# Design review: a helical minibinder against a Streptomyces anti-sigma factor antagonist

This site on a Streptomyces anti-sigma factor antagonist posed a problem of mixed chemistry. Its loops presented several aspartates and a phenylalanine, while its helices carried leucines among polar and charged side chains. A 94-residue minibinder had to complement both surfaces at once. All structures and binding effects here were computed, not measured, and may be mistaken.

Target sequence: MAAEDAPVPEAAAGPEHGGPYVVRVSGDMDLDHAAELRATLAEALAQAPEGAEIIVDLRNSSFCDSSGLNTLLDARRQALQAGHVLRLAAPSHQLLRLLELTGSSGSFPLDAAVPG

Starting binder: MSLRELLDRALEAVREEGVSPRLLRILISMVVSADLLEEEPDPRRRRKYRRSALRAARIAREEIERRVSGLPPEVRELLARLVEEAYEQAKRAR

In the starting model, binder helix 2 lay against the target's helices, helix 3 faced the acidic loops, and helix 1 approached target Arg97. Every replacement was made in the binder, on the best design so far, called the incumbent.

## Design 1: p.Arg45Ala

Binder Arg45, in helix 3, only grazed target Ser62. In the prediction, p.Arg45Ala appeared inconsequential for binding. Alanine made no lasting contact, and the long side chain had probably contributed little. The starting design remained the incumbent.

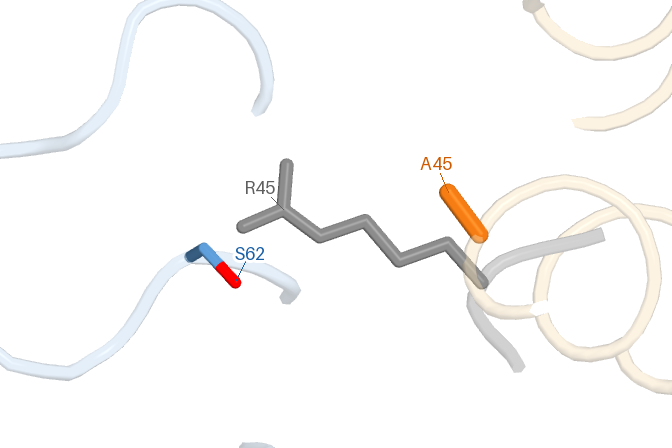
Replacement p.Arg45Ala beside target Ser62, with the old side chain gray, the new one orange and target residues blue. Each close-up shows one of several predicted models, with close polar atoms joined by dashes; a bond that most other predictions lack is treated as absent in the text.

## Design 2: p.Leu11Phe, p.Arg22Gln, p.Tyr49Trp, p.Arg51His

Binder Leu11 (helix 1) had no regular partner, and Arg22 (helix 2) brushed target Asn70. In helix 3, Tyr49 rested on target Phe63 and Arg51 paired with target Asp32. Applied together, the replacements were predicted to be detrimental to binding. No reliable placement emerged. Losing the Arg51 salt bridge was one possible cause.

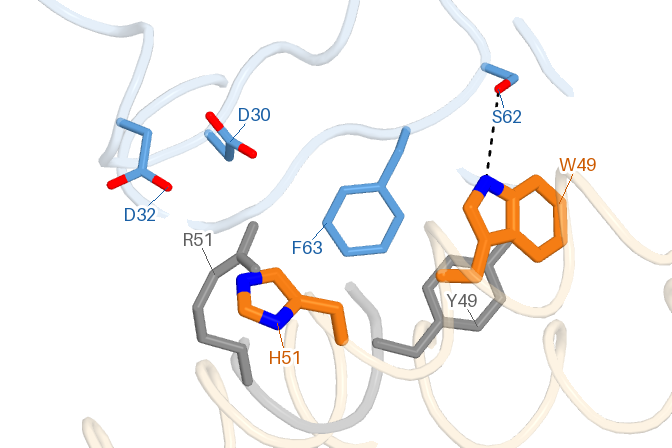
Replacements p.Tyr49Trp and p.Arg51His with target Asp30, Asp32, Ser62 and Phe63.

## Design 3: p.Ser33Tyr, p.Tyr49Val, p.Ser52Glu, p.Arg55Phe

Binder Ser33 (helix 2) skimmed target Phe63, against which binder Tyr49 and Ser52 packed. Arg55 (helix 3) met target Leu31 and paired with target Asp32. The variant was expected to bind less avidly than the incumbent. Its geometry was uncertain, but removing a positive charge and adding a negative one plausibly suited the acidic loops poorly.

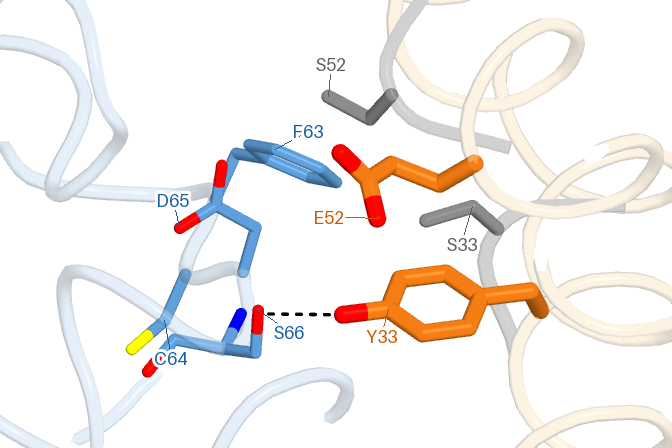
Replacements p.Ser33Tyr and p.Ser52Glu with target Phe63 through Ser66.

## Design 4: p.Arg4Tyr

Binder Arg4, in helix 1, sat near the like charge of target Arg97. The predicted annotation for p.Arg4Tyr was affinity-neutral. Tyrosine should have removed any repulsion, but the complex was too uncertain to show what it did instead.

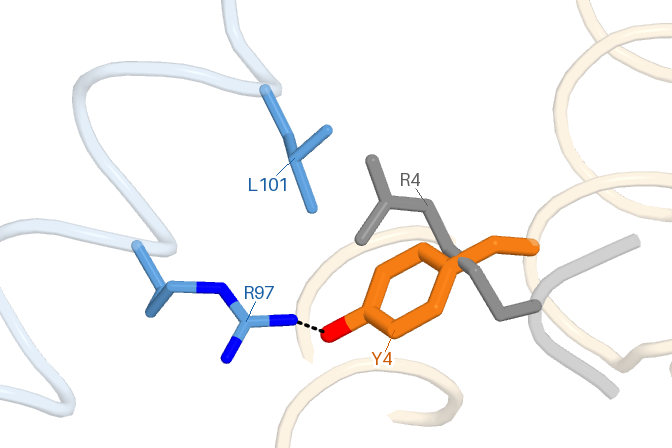
Replacement p.Arg4Tyr near target Arg97 and Leu101.

## Design 5: p.Arg25Ala, p.Val32Ile, p.Arg45Tyr, p.Arg55Phe

In helix 2, binder Arg25 lay across target Leu69, Leu73 and Thr102 and hydrogen-bonded to target Asn70, while binder Val32 touched target Gln94. Binder Arg45 and Arg55 faced the loops as before. In modelling, the set appeared detrimental to binding and gave no trustworthy arrangement. Losing the Arg25 and Arg55 contacts may have mattered, though neither change was isolated.

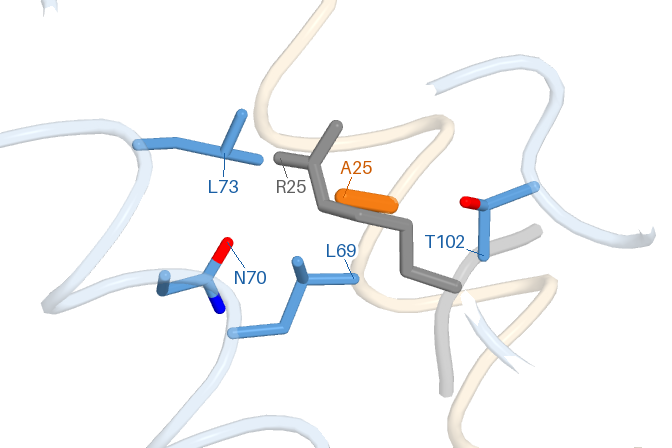
Replacement p.Arg25Ala with target Leu69, Asn70, Leu73 and Thr102.

## Design 6: p.Lys48Tyr

Binder Lys48, in helix 3, lay against target Asp28 and formed a salt bridge with it. Applied to this binder, p.Lys48Tyr was predicted to be detrimental to binding. The tyrosine could not be placed with confidence. As a lone replacement, it suggested that the acidic loop favored a flexible cation over a neutral ring.

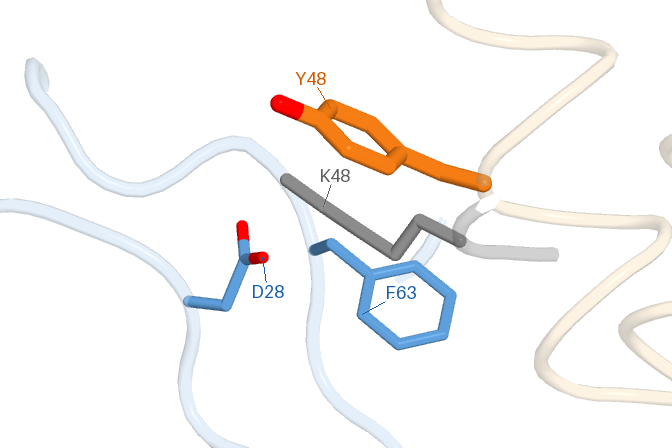
Replacement p.Lys48Tyr beside target Asp28 and Phe63.

## Design 7: p.Arg4Asn

Binder Arg4, the neighbor of target Arg97, became a short amide. The variant was expected to bind about as well as the incumbent. Asn4 hydrogen-bonded to that arginine, so trading repulsion for a neutral polar contact seemed insufficient to matter.

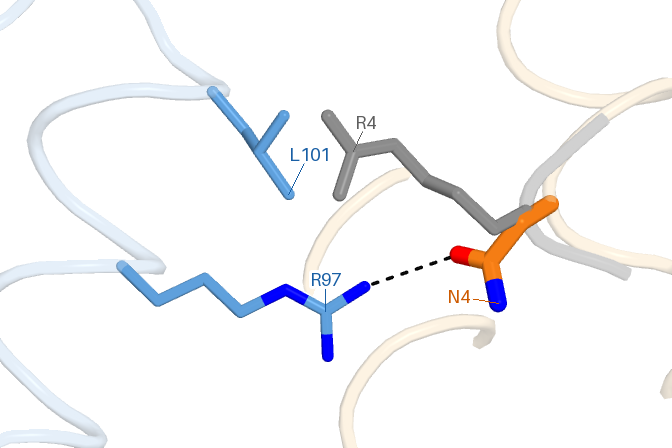
Replacement p.Arg4Asn near target Arg97 and Leu101.

## Design 8: p.Arg25Met, p.Ile26Leu, p.Ile28Val, p.Ser29Ile

Along binder helix 2, Arg25 spanned the patch around target Asn70, Ile26 grazed target Ser66, Ile28 pressed on target Leu101 and Thr102, and Ser29 hydrogen-bonded to the backbone of target Ser66. The computed annotation was affinity-reducing. No dependable structure explained this, although methionine and isoleucine could not have reproduced the old side-chain hydrogen bonds.

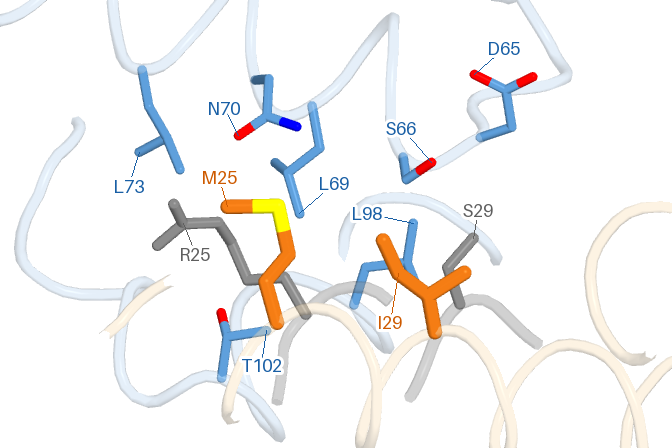
Replacements p.Arg25Met and p.Ser29Ile with target residues including Ser66, Leu69 and Asn70.

## Design 9: p.Tyr49Arg

Binder Tyr49 rested on target Phe63. In the prediction, p.Tyr49Arg appeared inconsequential for binding. Arginine kept that contact, paired with target Asp28 and hydrogen-bonded to target Ser62, but binder Lys48 lost its packing on that aspartate. Gains and losses perhaps cancelled, and the starting design still stood.

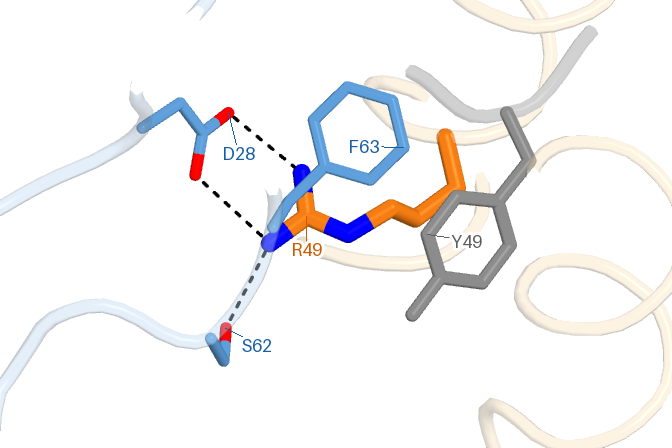
Replacement p.Tyr49Arg with target Asp28, Ser62 and Phe63.

## Design 10: p.Ile28Ala

Binder Ile28 set its branched side chain against target Leu101 and Thr102. Applied to this binder, p.Ile28Ala was predicted to be strongly beneficial for binding, and the design became the incumbent.

Alanine only brushed target Leu98, Leu101 and Thr102, yet contacts formed elsewhere: binder Leu7 with target Leu101, binder Leu24 with target Thr102, and a salt bridge from binder Lys48 to target Asp30. Isoleucine had probably propped the surfaces apart, and a methyl group let them settle together.

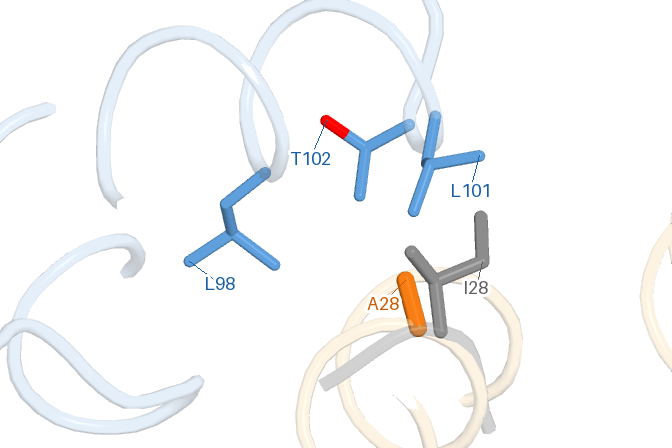
Replacement p.Ile28Ala facing target Leu98, Leu101 and Thr102.

## Design 11: p.Ala28Ser

Binder Ala28, lightly touching that largely nonpolar patch, received a hydroxyl. The variant was expected to bind far less avidly than the incumbent. Serine packed against target Leu101 and hydrogen-bonded to its backbone. Binder Arg25 gained packing on target Asn70, while binder Leu36 left target Phe63. The new hydrogen bond perhaps failed to repay the cost of stripping water from a hydroxyl in a tight space.

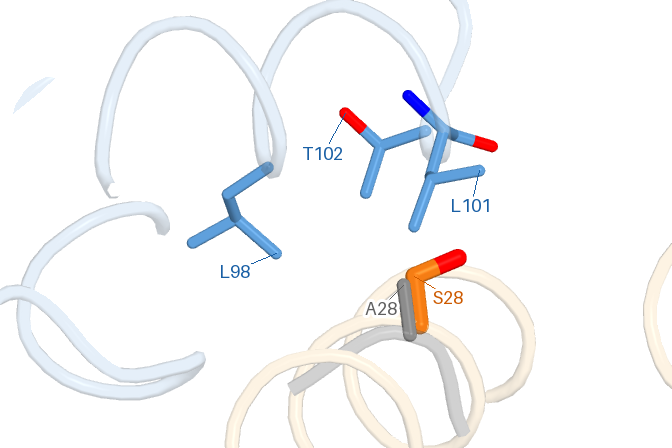
Replacement p.Ala28Ser facing target Leu98, Leu101 and Thr102.

## Design 12: p.Asp8Arg

Binder Asp8, in helix 1, had no persistent target contact. The predicted annotation for p.Asp8Arg was affinity-neutral. Arginine found no partner either, probably lying too far away, and binder Leu36 lost its contact with target Phe63 at no evident cost.

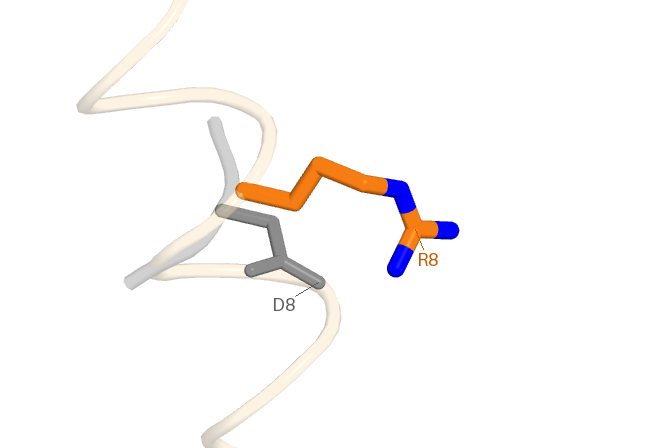
Replacement p.Asp8Arg, with no target residue near enough to draw.

## Design 13: p.Leu36Phe

Binder Leu36, in helix 2, touched target Phe63 and Gln94. In modelling, p.Leu36Phe appeared beneficial to binding, and it was carried forward. The ring lay against target His93, Gln94 and Arg97. Binder Arg4 gained packing on target Arg97 and binder Val32 on target Leu98, while binder Asp35 lost its salt bridge to target Arg97. Broader packing apparently outweighed that ion pair.

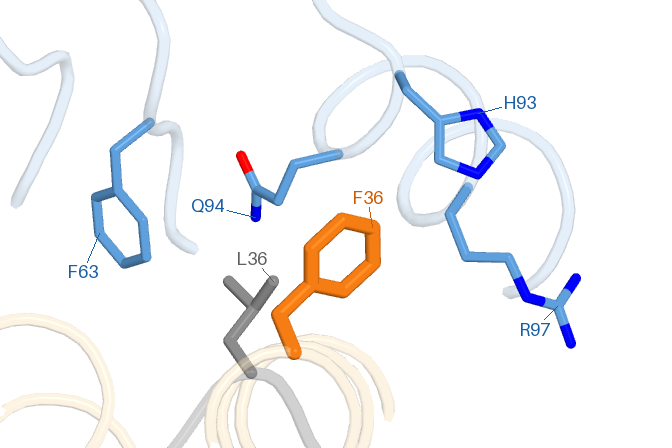
Replacement p.Leu36Phe with target Phe63, His93, Gln94 and Arg97.

## Design 14: p.Arg25Glu

Binder Arg25 still covered target Leu69, Leu73 and Thr102 and hydrogen-bonded to target Asn70. Applied here, p.Arg25Glu was predicted to be severely detrimental to binding. Glutamate made only glancing contacts. Arginine had likely supplied both a long stem for packing and a hydrogen-bonding tip, which the shorter anion could not match.

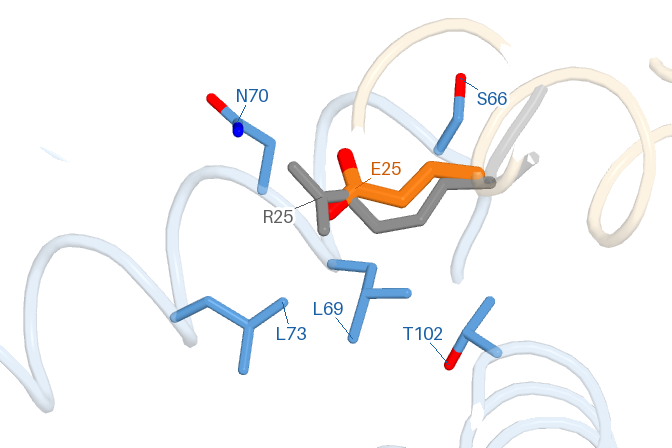
Replacement p.Arg25Glu with target Ser66, Leu69, Asn70, Leu73 and Thr102.

## Design 15: p.Leu24Lys, p.Lys48Met, p.Ser52Lys, p.Arg55Ser

Binder Leu24 (helix 2) now just grazed target Thr102. Binder Lys48 paired with target Asp28 and Asp30 and, like binder Ser52, touched target Phe63. Binder Arg55 engaged target Leu31 and Asp32. The variant was expected to bind far less avidly than the incumbent.

In the binder, Lys24 stayed marginal, Met48 and Ser55 made no salt bridges, and Phe36 left target His93. Binder Lys52 paired with target Asp30, apparently without making up the losses, though no single replacement could be blamed.

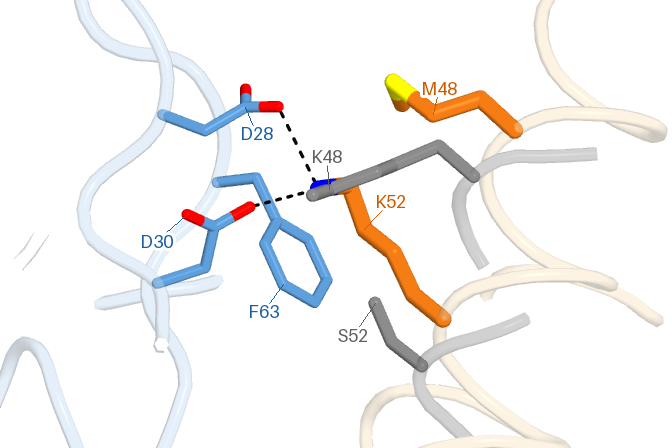
Replacements p.Lys48Met and p.Ser52Lys with target Asp28, Asp30 and Phe63.

## Design 16: p.Arg4Glu, p.Asp8Arg, p.Ile26Leu, p.Arg94Ser

Binder Arg4 lay against the like-charged target Arg97, and binder Ile26 skimmed target Ser66. Binder Asp8 and the terminal Arg94 had no regular partners. The computed annotation was affinity-enhancing, and all four replacements entered the incumbent.

Binder Glu4 formed a salt bridge with target Arg97 and touched target Leu101. The other three positions gained no contacts, although binder Arg22 now packed against target Asn70. Charge pairing was a plausible cause, since uncharged residues at position 4 had not helped the starting design, but p.Arg4Glu was never tested alone.

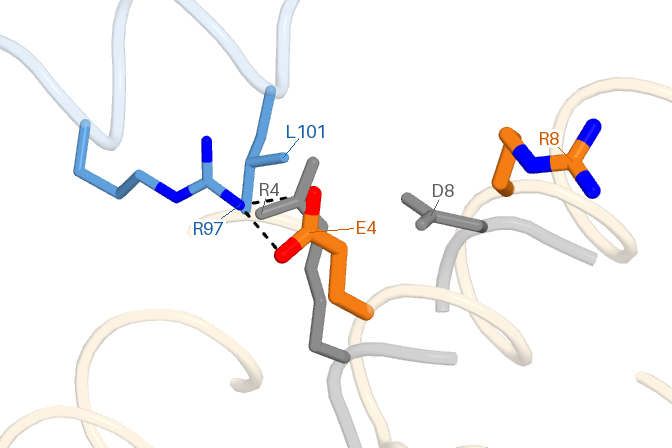
Replacements p.Arg4Glu and p.Asp8Arg with target Arg97 and Leu101.

## Design 17: p.Arg22Glu

Binder Arg22 rested on target Asn70 and paired with target Asp74. In the prediction, p.Arg22Glu appeared inconsequential for binding. Glutamate lost the salt bridge and scarcely reached the asparagine. The contacts did not explain this tolerance.

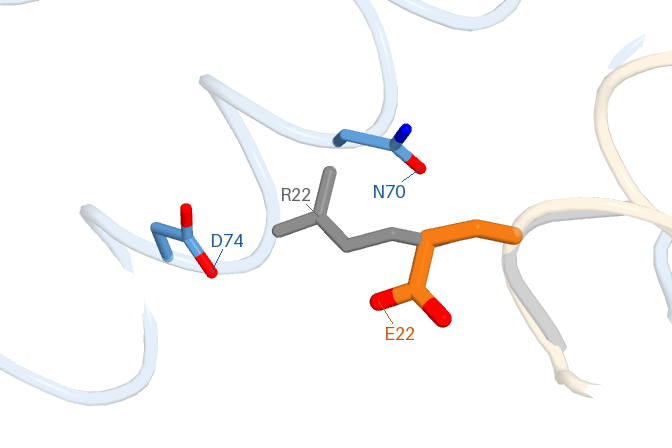
Replacement p.Arg22Glu near target Asn70 and Asp74.

## Design 18: p.Ser29Ala

Binder Ser29 packed against target Asp65 and Ser66, hydrogen-bonding to the latter's backbone. Applied to this binder, p.Ser29Ala was predicted to be neutral for binding, and serine was retained. Alanine kept the packing, suggesting that the hydrogen bond was dispensable.

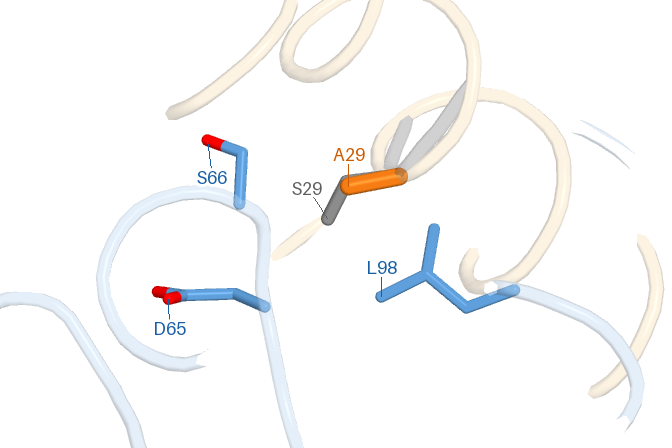
Replacement p.Ser29Ala with target Asp65, Ser66 and Leu98.

## The final design and what the predictions favored

Design 16 was the best overall, carrying p.Arg4Glu, p.Asp8Arg, p.Ile26Leu, p.Ile28Ala, p.Leu36Phe and p.Arg94Ser. It was predicted to bind far better than the start, with a confidently modelled interface.

Final binder: MSLEELLRRALEAVREEGVSPRLLRLLASMVVSADFLEEEPDPRRRRKYRRSALRAARIAREEIERRVSGLPPEVRELLARLVEEAYEQAKRAS

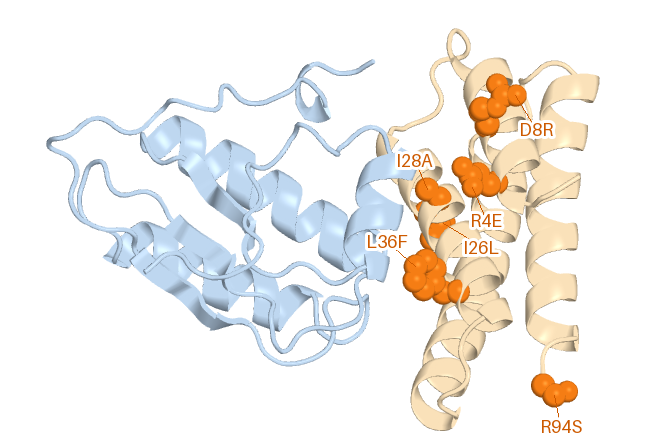
The final complex, with the target pale blue, the binder pale orange and side chains differing from the start as orange spheres.

Against the target's helices, the predictions favored close fit. Binder position 28 did best small and nonpolar, with alanine far ahead of both isoleucine and serine. Position 36 preferred phenylalanine to leucine, and position 25 strongly preferred arginine to glutamate. Glutamate at binder position 4 suited target Arg97, on evidence from a combined design only.

Against the acidic loops, the predictions favored keeping binder Lys48, Arg51 and Arg55 positive, although only Lys48 was tested singly. Binder positions 8, 22, 29, 45 and 49 tolerated the single replacements tried. The changes to avoid were bulk or polarity at position 28, an acid at position 25, and loss of the helix 3 charges that paired with the target's aspartates.